# Fitting a nanobody to a Rhizobium PaaA-like domain

The target is a PaaA-like N-terminal domain-containing protein from Rhizobium, possibly represented here by just one domain. The site combines an exposed strand, a proline-containing loop and a helical face with both hydrophobic and acidic patches.

Target sequence: MHYFKPSLKRSHQVFVAGDGSIWIGKDSGKSKKIIQSPPPWVTGLVSKLDGEHTIPRILSELKSERYDLTKCDVQDFVSALAGCGLIEES

Starting nanobody: QVQLQESGGGLVQAGGSLRLSCAASGTLSNNNIMGWYRQAPGKERELVASINIGGRTNYADSVKGRFTISRDNAKNTVYLQMNSLKPEDTAVYYCAVLDILLDGDIRLIWYWGQGTQVTVSS

Predicted starting complex, target first:
């Protein structure tokens, strides 16, 4: 995988709604990206996309939160977010 | 709107096998990930296995070598072959589908089945 310390784009803000959906978008109120009905590990993953965590560290922290994930699960989801234009280019 | 129907759960002796099936009705994009989660009493729902439309699979460490996920894209159906079952595999198993909609507003949408009980007795 190509992401050392993945980060959501700094121009975008993250809001976790009461129903558990995750809204990612610019503060101008233009088009937004929505993650609907995610499993809890997705919320934990998104919270760690801050440019300070390596993929192995993200995986280790999610496992300590009792999510039995693989490195590929994390990498695949980060790649999906990148394909949506939500990950900072390095 | 996508609806998921699981089948194949039940009671089985340790060392035994079960095969779960889940059919998705409705329209999915050409970019979706099907999978299985499980939830034991007092635990969080955890990912068991996933498979993308191209057939790439991922497995939780606790099931590697024992479980096999597969899918039939023509039927929008995902399967979980569970071999060498252990009492710790006892859980409600949920079918899950992540649908990725990339045009316009980009949406990553999880659909969840109602769950099917798997009980492994020693």
């Amino acid at each position: 995988m190509h992401y050392f310390k993945p980060s959501l784009k700094r121009s975008h803000q993250v809001f976790v709604a009461g129903d558990g959906s995750i809204w990612i978008g610019k503060d101008s109120g233009k088009s937004k990206k929505i993650i609907q009905s995610p499993p809890p590990w997705v919320t934990g993953l998104v919270s760690k996309l801050d440019g300070e965590h390596t993929i192995p560290r993200i995986l280790s922290e999610l496992k300590s939160e009792r999510y039995d994930l693989t490195k590929c699960d994390v990498q695949d989801f980060v790649s999906a977010l990148a394909g949506c234009g939500l990950i900072e280019e390095s | 709107q996508v609806q998921l129907q699981e089948s194949g759960g039940g009671l089985v002796q340790a060392g035994g096998s079960l095969r779960l099936s889940c059919a998705a009705s409705g329209t999915l994009s050409n970019n979706n990930i099907m999978g299985w989660y499980r939830q034991a009493p007092g635990k969080e729902r955890e990912l068991v296995a996933s498979i993308n439309i191209g057939g790439r699979t991922n497995y939780a460490d606790s099931v590697k070598g024992r479980f096999t996920i597969s899918r039939d894209n023509a039927k929008n159906t995902v399967y979980l072959q569970m071999n060498s079952l252990k009492p710790e595999d006892t859980a409600v198993y949920y079918c899950a589908v992540l649908d990725i909609l990339l045009d316009g507003d980009i949406r990553l949408i999880w659909y969840w089945g109602q769950g099917t009980q798997v009980t492994v007795s020693s």

Residues are numbered sequentially along each chain, with no antibody numbering scheme. All structures and binding effects are computed, and none has been tested experimentally. Each step mutates the current lead, the best design up to that point.

## The CDR loops against the strand and helices

What happens when the binder's arginine 56 changes to leucine and tryptophan 110 to lysine? Arg56, in CDR2, forms a salt bridge with target Asp76, while Trp110, in CDR3, covers target Ile35, Ser37, Pro38, Pro39, Val42 and Phe77. The pair is expected to reduce affinity. The nanobody docks differently, with Leu56 against target Lys71 and Cys72 and Lys110 finding no stable partner. A flexible, charged chain probably cannot replace a broad ring on this largely nonpolar surface.

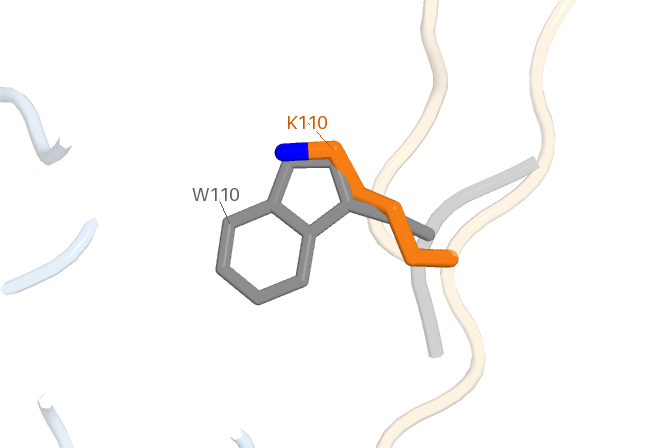
Tryptophan 110 to lysine, with the old binder overlaid on the new pose, the old side chain gray and the new orange; target residues, blue in close-ups, are too distant to appear. The close-ups each come from a single predicted structure, whose polar contacts are dashed; only those that persist from model to model count as bonds in the text.

How does aspartate 105 to tyrosine fare with leucine 108 to threonine? Asp105 grazes target Ser31 and Lys32. Leu108 rests on target Ile35 and Phe77 and makes backbone hydrogen bonds with Ile34 and Gln36. This step is expected to reduce affinity sharply. No reliable binding arrangement emerges, although a short, polar threonine plausibly leaves the hydrophobic patch underfilled.

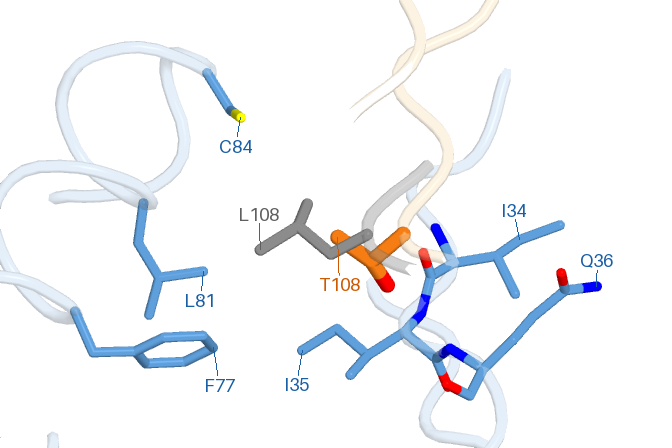
Leucine 108 to threonine, overlaid on the earlier pose beside target Ile34, Ile35, Gln36 and Phe77.

What of leucine 102 to arginine and glycine 104 to glutamate? Leu102 only brushes target Cys84, and Gly104 has no lasting contact. Together the mutations are expected to enhance affinity, and the variant becomes the current lead. Arg102 skims target Gly83 and Cys84, while Glu104 stays free. These contacts do not explain the gain, though charged residues may suit exposed loop positions.

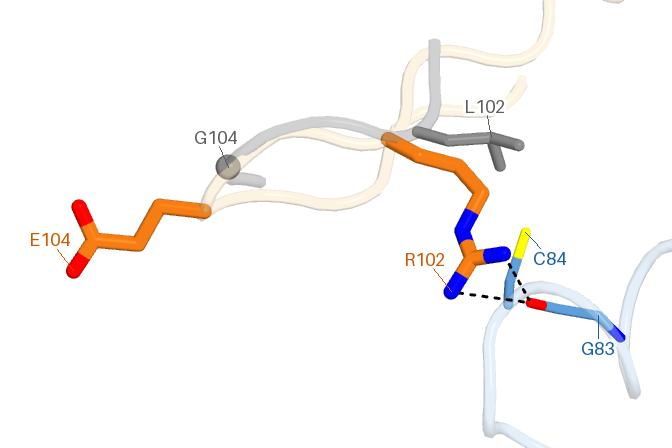
Leucine 102 to arginine and glycine 104 to glutamate, with target Gly83 and Cys84.

Does it matter if asparagine 30 changes to serine and asparagine 52 to threonine? Neither original residue, in CDR1 and CDR2 respectively, consistently touches the target. The step is expected to reduce affinity. Ser30 remains out of contact and Thr52 just reaches target Asp76, so the interface offers no clear cause.

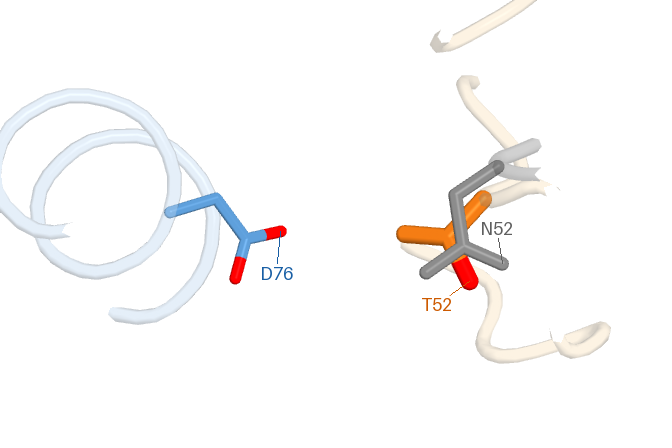
Asparagine 52 to threonine near target Asp76.

What follows from leucine 98 to phenylalanine and leucine 101 to arginine? Leu98 lies against target Phe77, whereas Leu101 has no steady partner. This combination is expected to enhance affinity and is carried forward as the current lead. Phe98 reaches target Ala80 as well as Phe77, Arg101 stays unengaged, and framework Glu44 gains contact with target Pro40 and Tyr67. The larger ring may cover the helix better, but its share of the gain is not isolated.

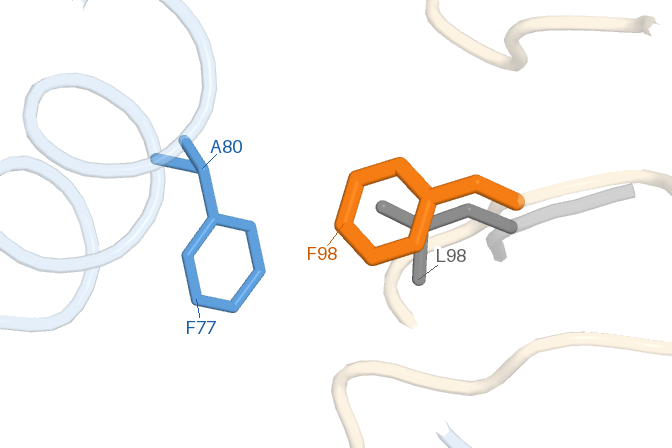
Leucine 98 to phenylalanine beside target Phe77 and Ala80.

## CDR3 packing and the acidic patch

How do isoleucine 106 to alanine and isoleucine 109 to phenylalanine compare with the current lead? Ile106 sits against target Lys33 and Cys84 and hydrogen-bonds through its backbone to Ile34, while Ile109 leans on target Gln36. A large reduction in affinity is expected. Phe109 still meets Gln36, but Ala106 keeps only Lys33. Losing both packing and a backbone bond probably loosens CDR3 from the strand.

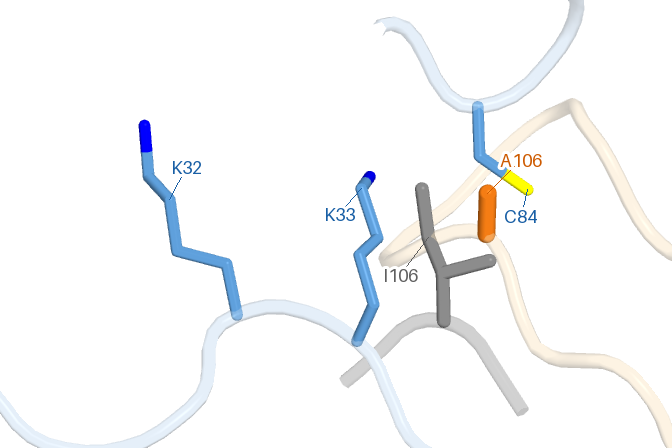
Isoleucine 106 to alanine among target Lys32, Lys33 and Cys84.

What if arginine 56 changes to phenylalanine and arginine 102 back to leucine? Arg56 pairs with target Asp76, and Arg102 lightly touches target Gly83 and Cys84. The change is expected to reduce affinity. Leu102 settles against Cys84, but Phe56 finds no regular partner and binder Asn58 loses its hydrogen bond to target Asp73. The extra nonpolar contact apparently cannot offset these polar losses.

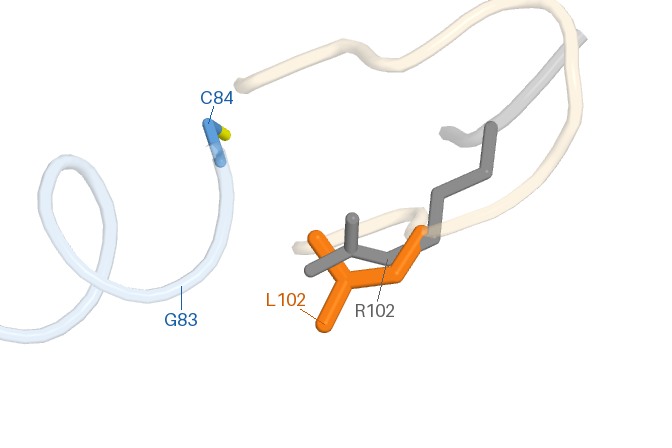
Arginine 102 to leucine near target Gly83 and Cys84, with the old binder overlaid on the new pose.

How does the site respond to serine 50 to aspartate and phenylalanine 98 to arginine? Ser50 is at the edge of target Asp73, and Phe98 covers target Phe77 and Ala80. These mutations are expected to reduce affinity. Asp50 brings negative charge close to target Asp73 and Asp76, while Arg98 merely grazes Asp76 and Ala80. Repulsion and lost hydrophobic packing could both contribute.

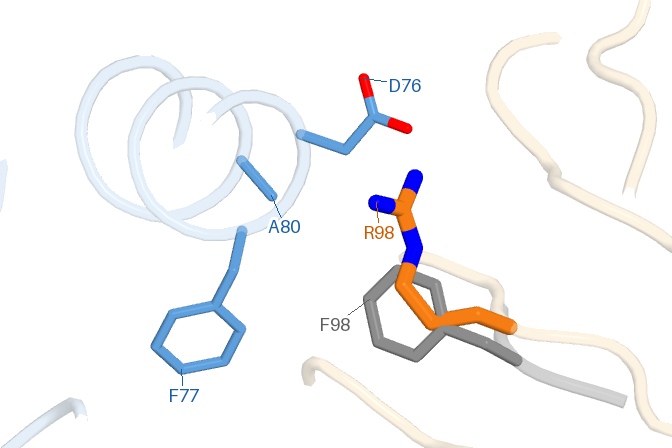
Phenylalanine 98 to arginine with target Asp76, Phe77 and Ala80.

What comes of arginine 56 to tyrosine with leucine 108 to tryptophan? Arg56 holds its salt bridge to target Asp76, and Leu108 in the current lead touches target Ile35, Phe77, Ala80 and Cys84. The pair is expected to reduce affinity greatly. Tyr56 makes no stable contact. Trp108 preserves the backbone bonds but trades Phe77 and Ala80 for target Lys33 and Leu81, suggesting that the bulky ring cannot sit where leucine does.

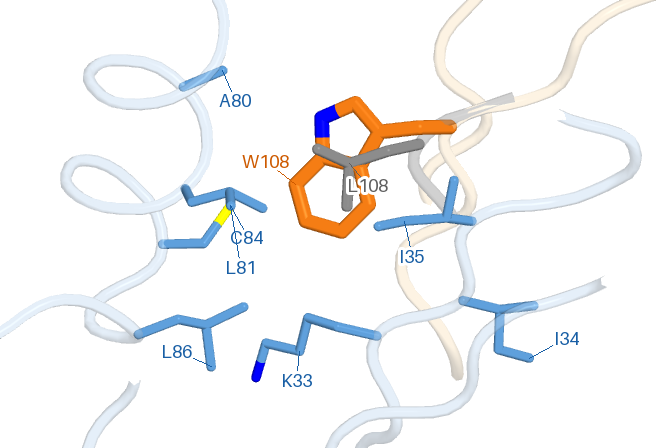
Leucine 108 to tryptophan among target Lys33, Ile35, Leu81 and Cys84.

## Between the strand and the helical face

What is the effect of phenylalanine 98 to tyrosine and isoleucine 106 to leucine? Phe98 contacts target Phe77 and Ala80, and Ile106 contacts target Lys33 and Cys84 while bonding to the Ile34 backbone. Although chemically conservative, the step is expected to reduce affinity substantially. Tyr98 loses Ala80, and Leu106 retains its packing without the backbone bond. Isoleucine branches next to the main chain and favors extended strands, which may explain the difference.

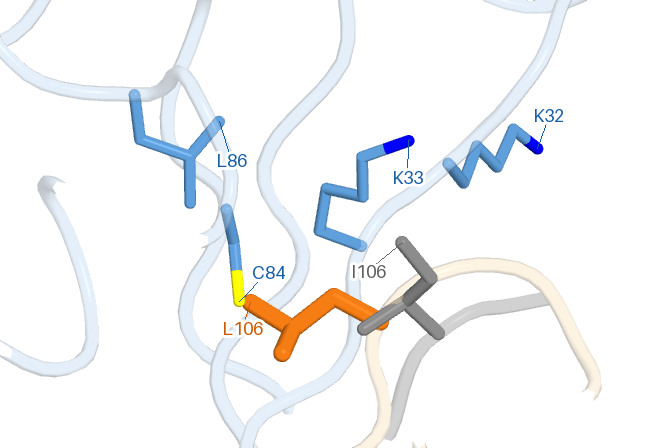
Isoleucine 106 to leucine with target Lys32, Lys33, Cys84 and Leu86.

And if isoleucine 106 to leucine accompanies asparagine 58 to lysine? Ile106 lies along the target strand, while Asn58 touches and hydrogen-bonds to target Asp73. Again, a steep reduction in affinity is expected. Lys58 forms salt bridges with target Asp73 and Asp76, yet Leu106 lacks the backbone bond, and framework Tyr37 and Glu44 lose hydrogen bonds. Complementary charge seems insufficient to make up for this, though lysine is not tested alone.

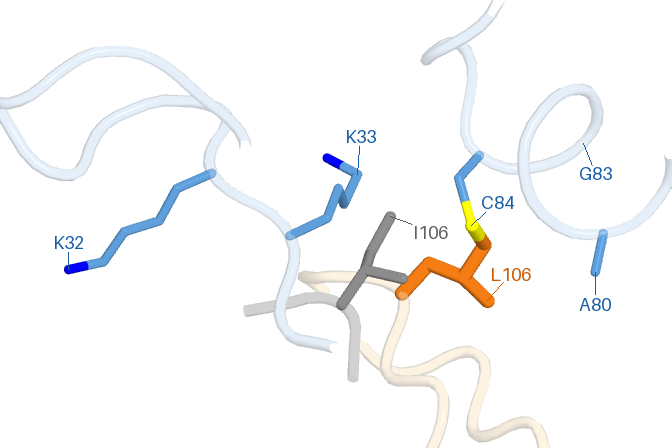
Isoleucine 106 to leucine with target Lys32, Lys33, Ala80, Gly83 and Cys84.

What about isoleucine 106 to leucine with isoleucine 109 to arginine? The isoleucines meet target Lys33 and Cys84, and Gln36, respectively. This too is expected to reduce affinity strongly. Arg109 keeps Gln36, but Leu106 again misses the bond to target Ile34, and binder Leu108 loses target Phe77. The same defect beside different partner mutations implicates Leu106, without proving it solely responsible.

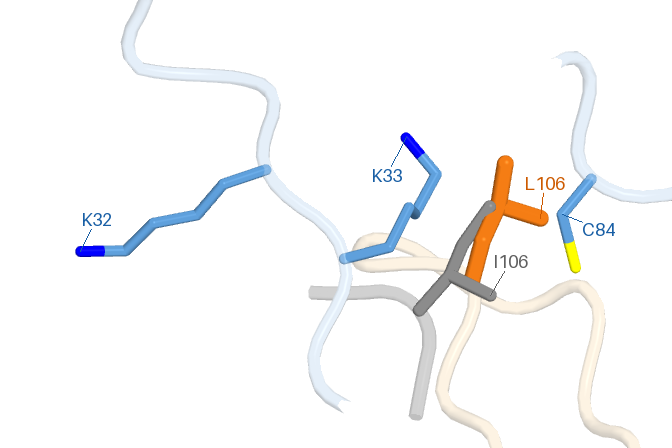
Isoleucine 106 to leucine beside target Lys32, Lys33 and Cys84.

## CDR2 and the strand edge

How does arginine 56 to glutamine with asparagine 58 to isoleucine turn out? The original residues make polar bonds to target Asp76 and Asp73, respectively. The variant is expected to have greatly reduced affinity. Gln56 has no persistent contact, and Ile58 rests on target Thr70, Cys72 and Asp73 without hydrogen bonding. Covering an acidic patch while removing its polar partners is probably costly.

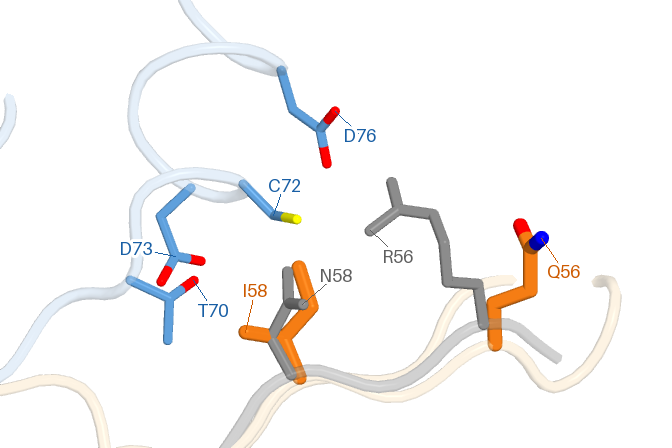
Arginine 56 to glutamine and asparagine 58 to isoleucine, with target Thr70, Cys72, Asp73 and Asp76.

What results from leucine 108 to serine and tryptophan 110 to arginine? Leu108 lies between the target's strand and helix, Trp110 covers its proline loop, and both touch target Phe77. The step is expected to reduce affinity severely. Modeling yields no dependable complex, plausibly because polar side chains replace so much of the hydrophobic contact surface.

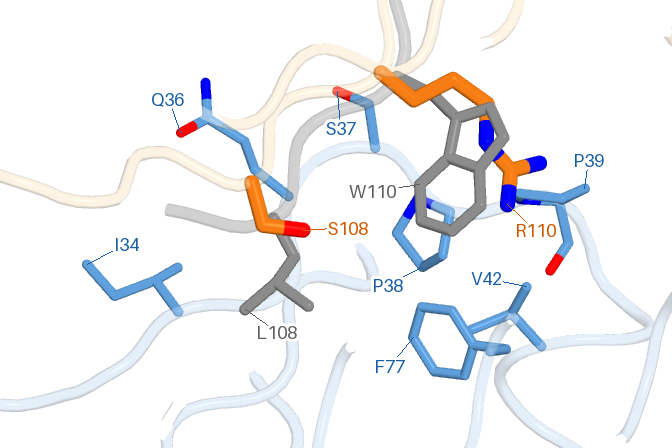
Leucine 108 to serine and tryptophan 110 to arginine, overlaid on the earlier pose with target Ile34, Gln36, Pro38, Pro39 and Phe77.

What do arginine 107 to glycine and leucine 108 to asparagine do? Arg107 leans on target Ile34, and Leu108 pairs with the strand while packing against target Ile35, Phe77, Ala80 and Cys84. They are expected to reduce affinity markedly. The nanobody shifts, with Gly107 making backbone bonds to target Lys32 and Ile34, and Asn108 bonding to Gln36. The strand pairing appears to slip out of register, taking position 108 away from the hydrophobic patch.

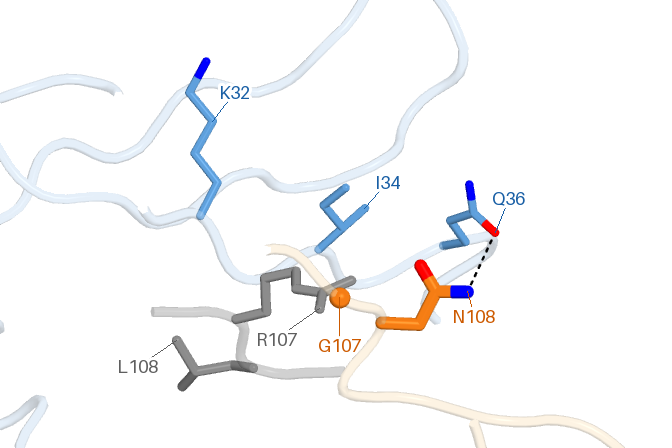
Arginine 107 to glycine and leucine 108 to asparagine near target Lys32, Ile34 and Gln36, with the old binder overlaid on the new pose.

How does arginine 56 to tyrosine fare alongside isoleucine 109 to threonine? Arg56 engages target Asp76, and Ile109 touches target Gln36. A major reduction in affinity is expected. Thr109 retains its contact, but Tyr56 is unengaged, and framework Tyr37 loses target Pro39 and Trp41. The missing salt bridge is a likely contributor, as with every other replacement of Arg56.

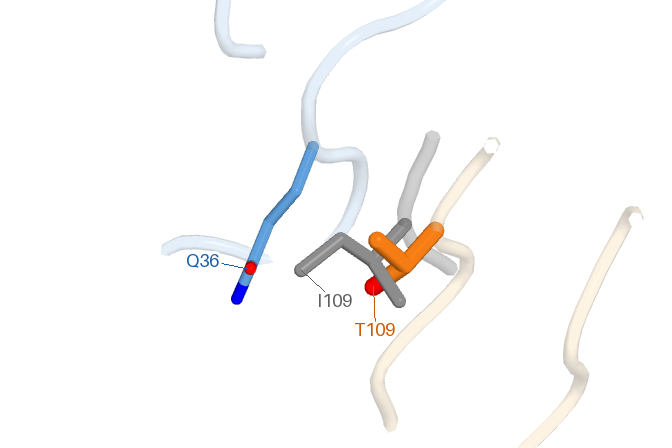
Isoleucine 109 to threonine beside target Gln36.

What happens with tyrosine 59 to lysine and isoleucine 106 to glutamate? Tyr59 grazes target Thr70, while Ile106 packs against target Lys33 and Cys84. This pair is expected to reduce affinity. Lys59 remains peripheral. Glu106 gains a salt bridge to Lys33 but gives up Cys84 and the backbone bond to target Ile34. The charge pairing may explain why the loss is milder than with the alanine or leucine variants.

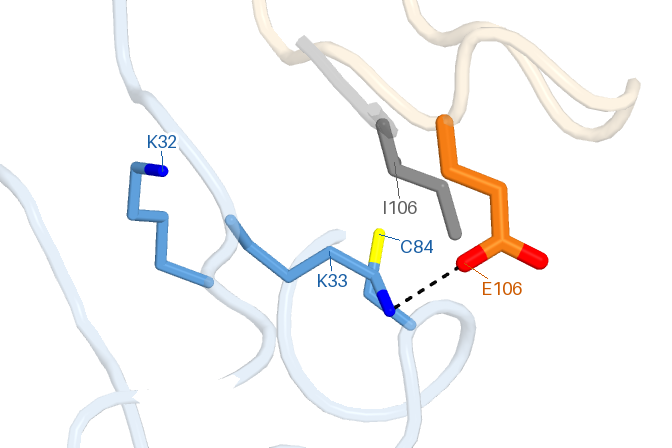
Isoleucine 106 to glutamate with target Lys32, Lys33 and Cys84.

Where do asparagine 58 to tyrosine and leucine 108 to isoleucine lead? Asn58 bonds to target Asp73, and Leu108 contacts target Ile35, Phe77, Ala80 and Cys84. The mutations are expected to reduce affinity considerably. Tyr58 leaves Asp73 for target Asp68 and Thr70. Ile108 keeps the backbone bonds and gains target Leu81, but loses Phe77 and Cys84, suggesting that shape matters here as well as hydrophobicity.

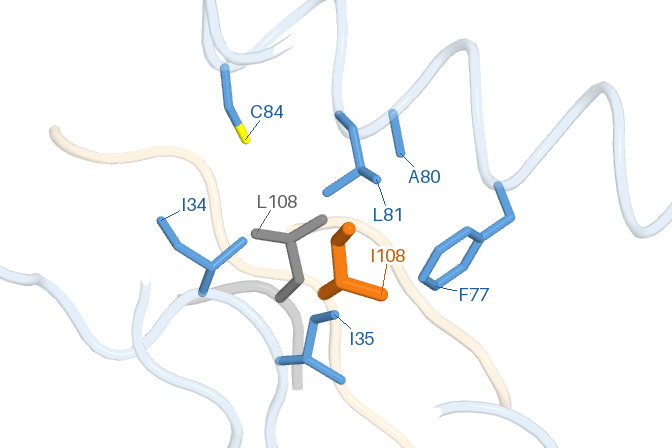
Leucine 108 to isoleucine among target Ile35, Phe77, Ala80, Leu81 and Cys84.

## The whole interface

The best design carries leucine 98 to phenylalanine, leucine 101 to arginine, leucine 102 to arginine and glycine 104 to glutamate. It is expected to have greatly enhanced affinity over the start, and its interface is modeled with confidence.

Final nanobody: QVQLQESGGGLVQAGGSLRLSCAASGTLSNNNIMGWYRQAPGKERELVASINIGGRTNYADSVKGRFTISRDNAKNTVYLQMNSLKPEDTAVYYCAVFDIRRDEDIRLIWYWGQGTQVTVSS

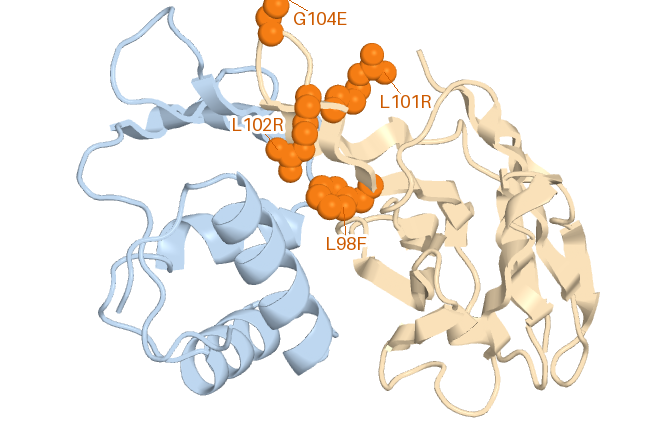
The final complex, with the target pale blue, the binder pale orange and side chains that differ from the start as orange spheres.

The predictions favor a CDR3 that pairs with the target's backbone at Ile34 and Gln36. Its preferred side chains are branched Ile106 against target Lys33 and Cys84, Leu108 reaching Ile35 and Phe77, and broad Trp110 over the proline loop. Binder Phe98 extends the nonpolar cover to target Ala80, while peripheral positions 101, 102 and 104 accept charge. In CDR2, positive Arg56 and hydrogen-bonding Asn58 suit target Asp76 and Asp73. Framework Tyr37, Glu44 and Trp112 support the interface around target Pro39 to Trp41.

Because mutations come in pairs, individual preferences remain inferences. The models nonetheless argue against placing negative charge beside the target's aspartates, removing their polar partners, or putting polar side chains at binder positions 108 and 110. At positions 106 and 108, they disfavor even exchanging leucine and isoleucine.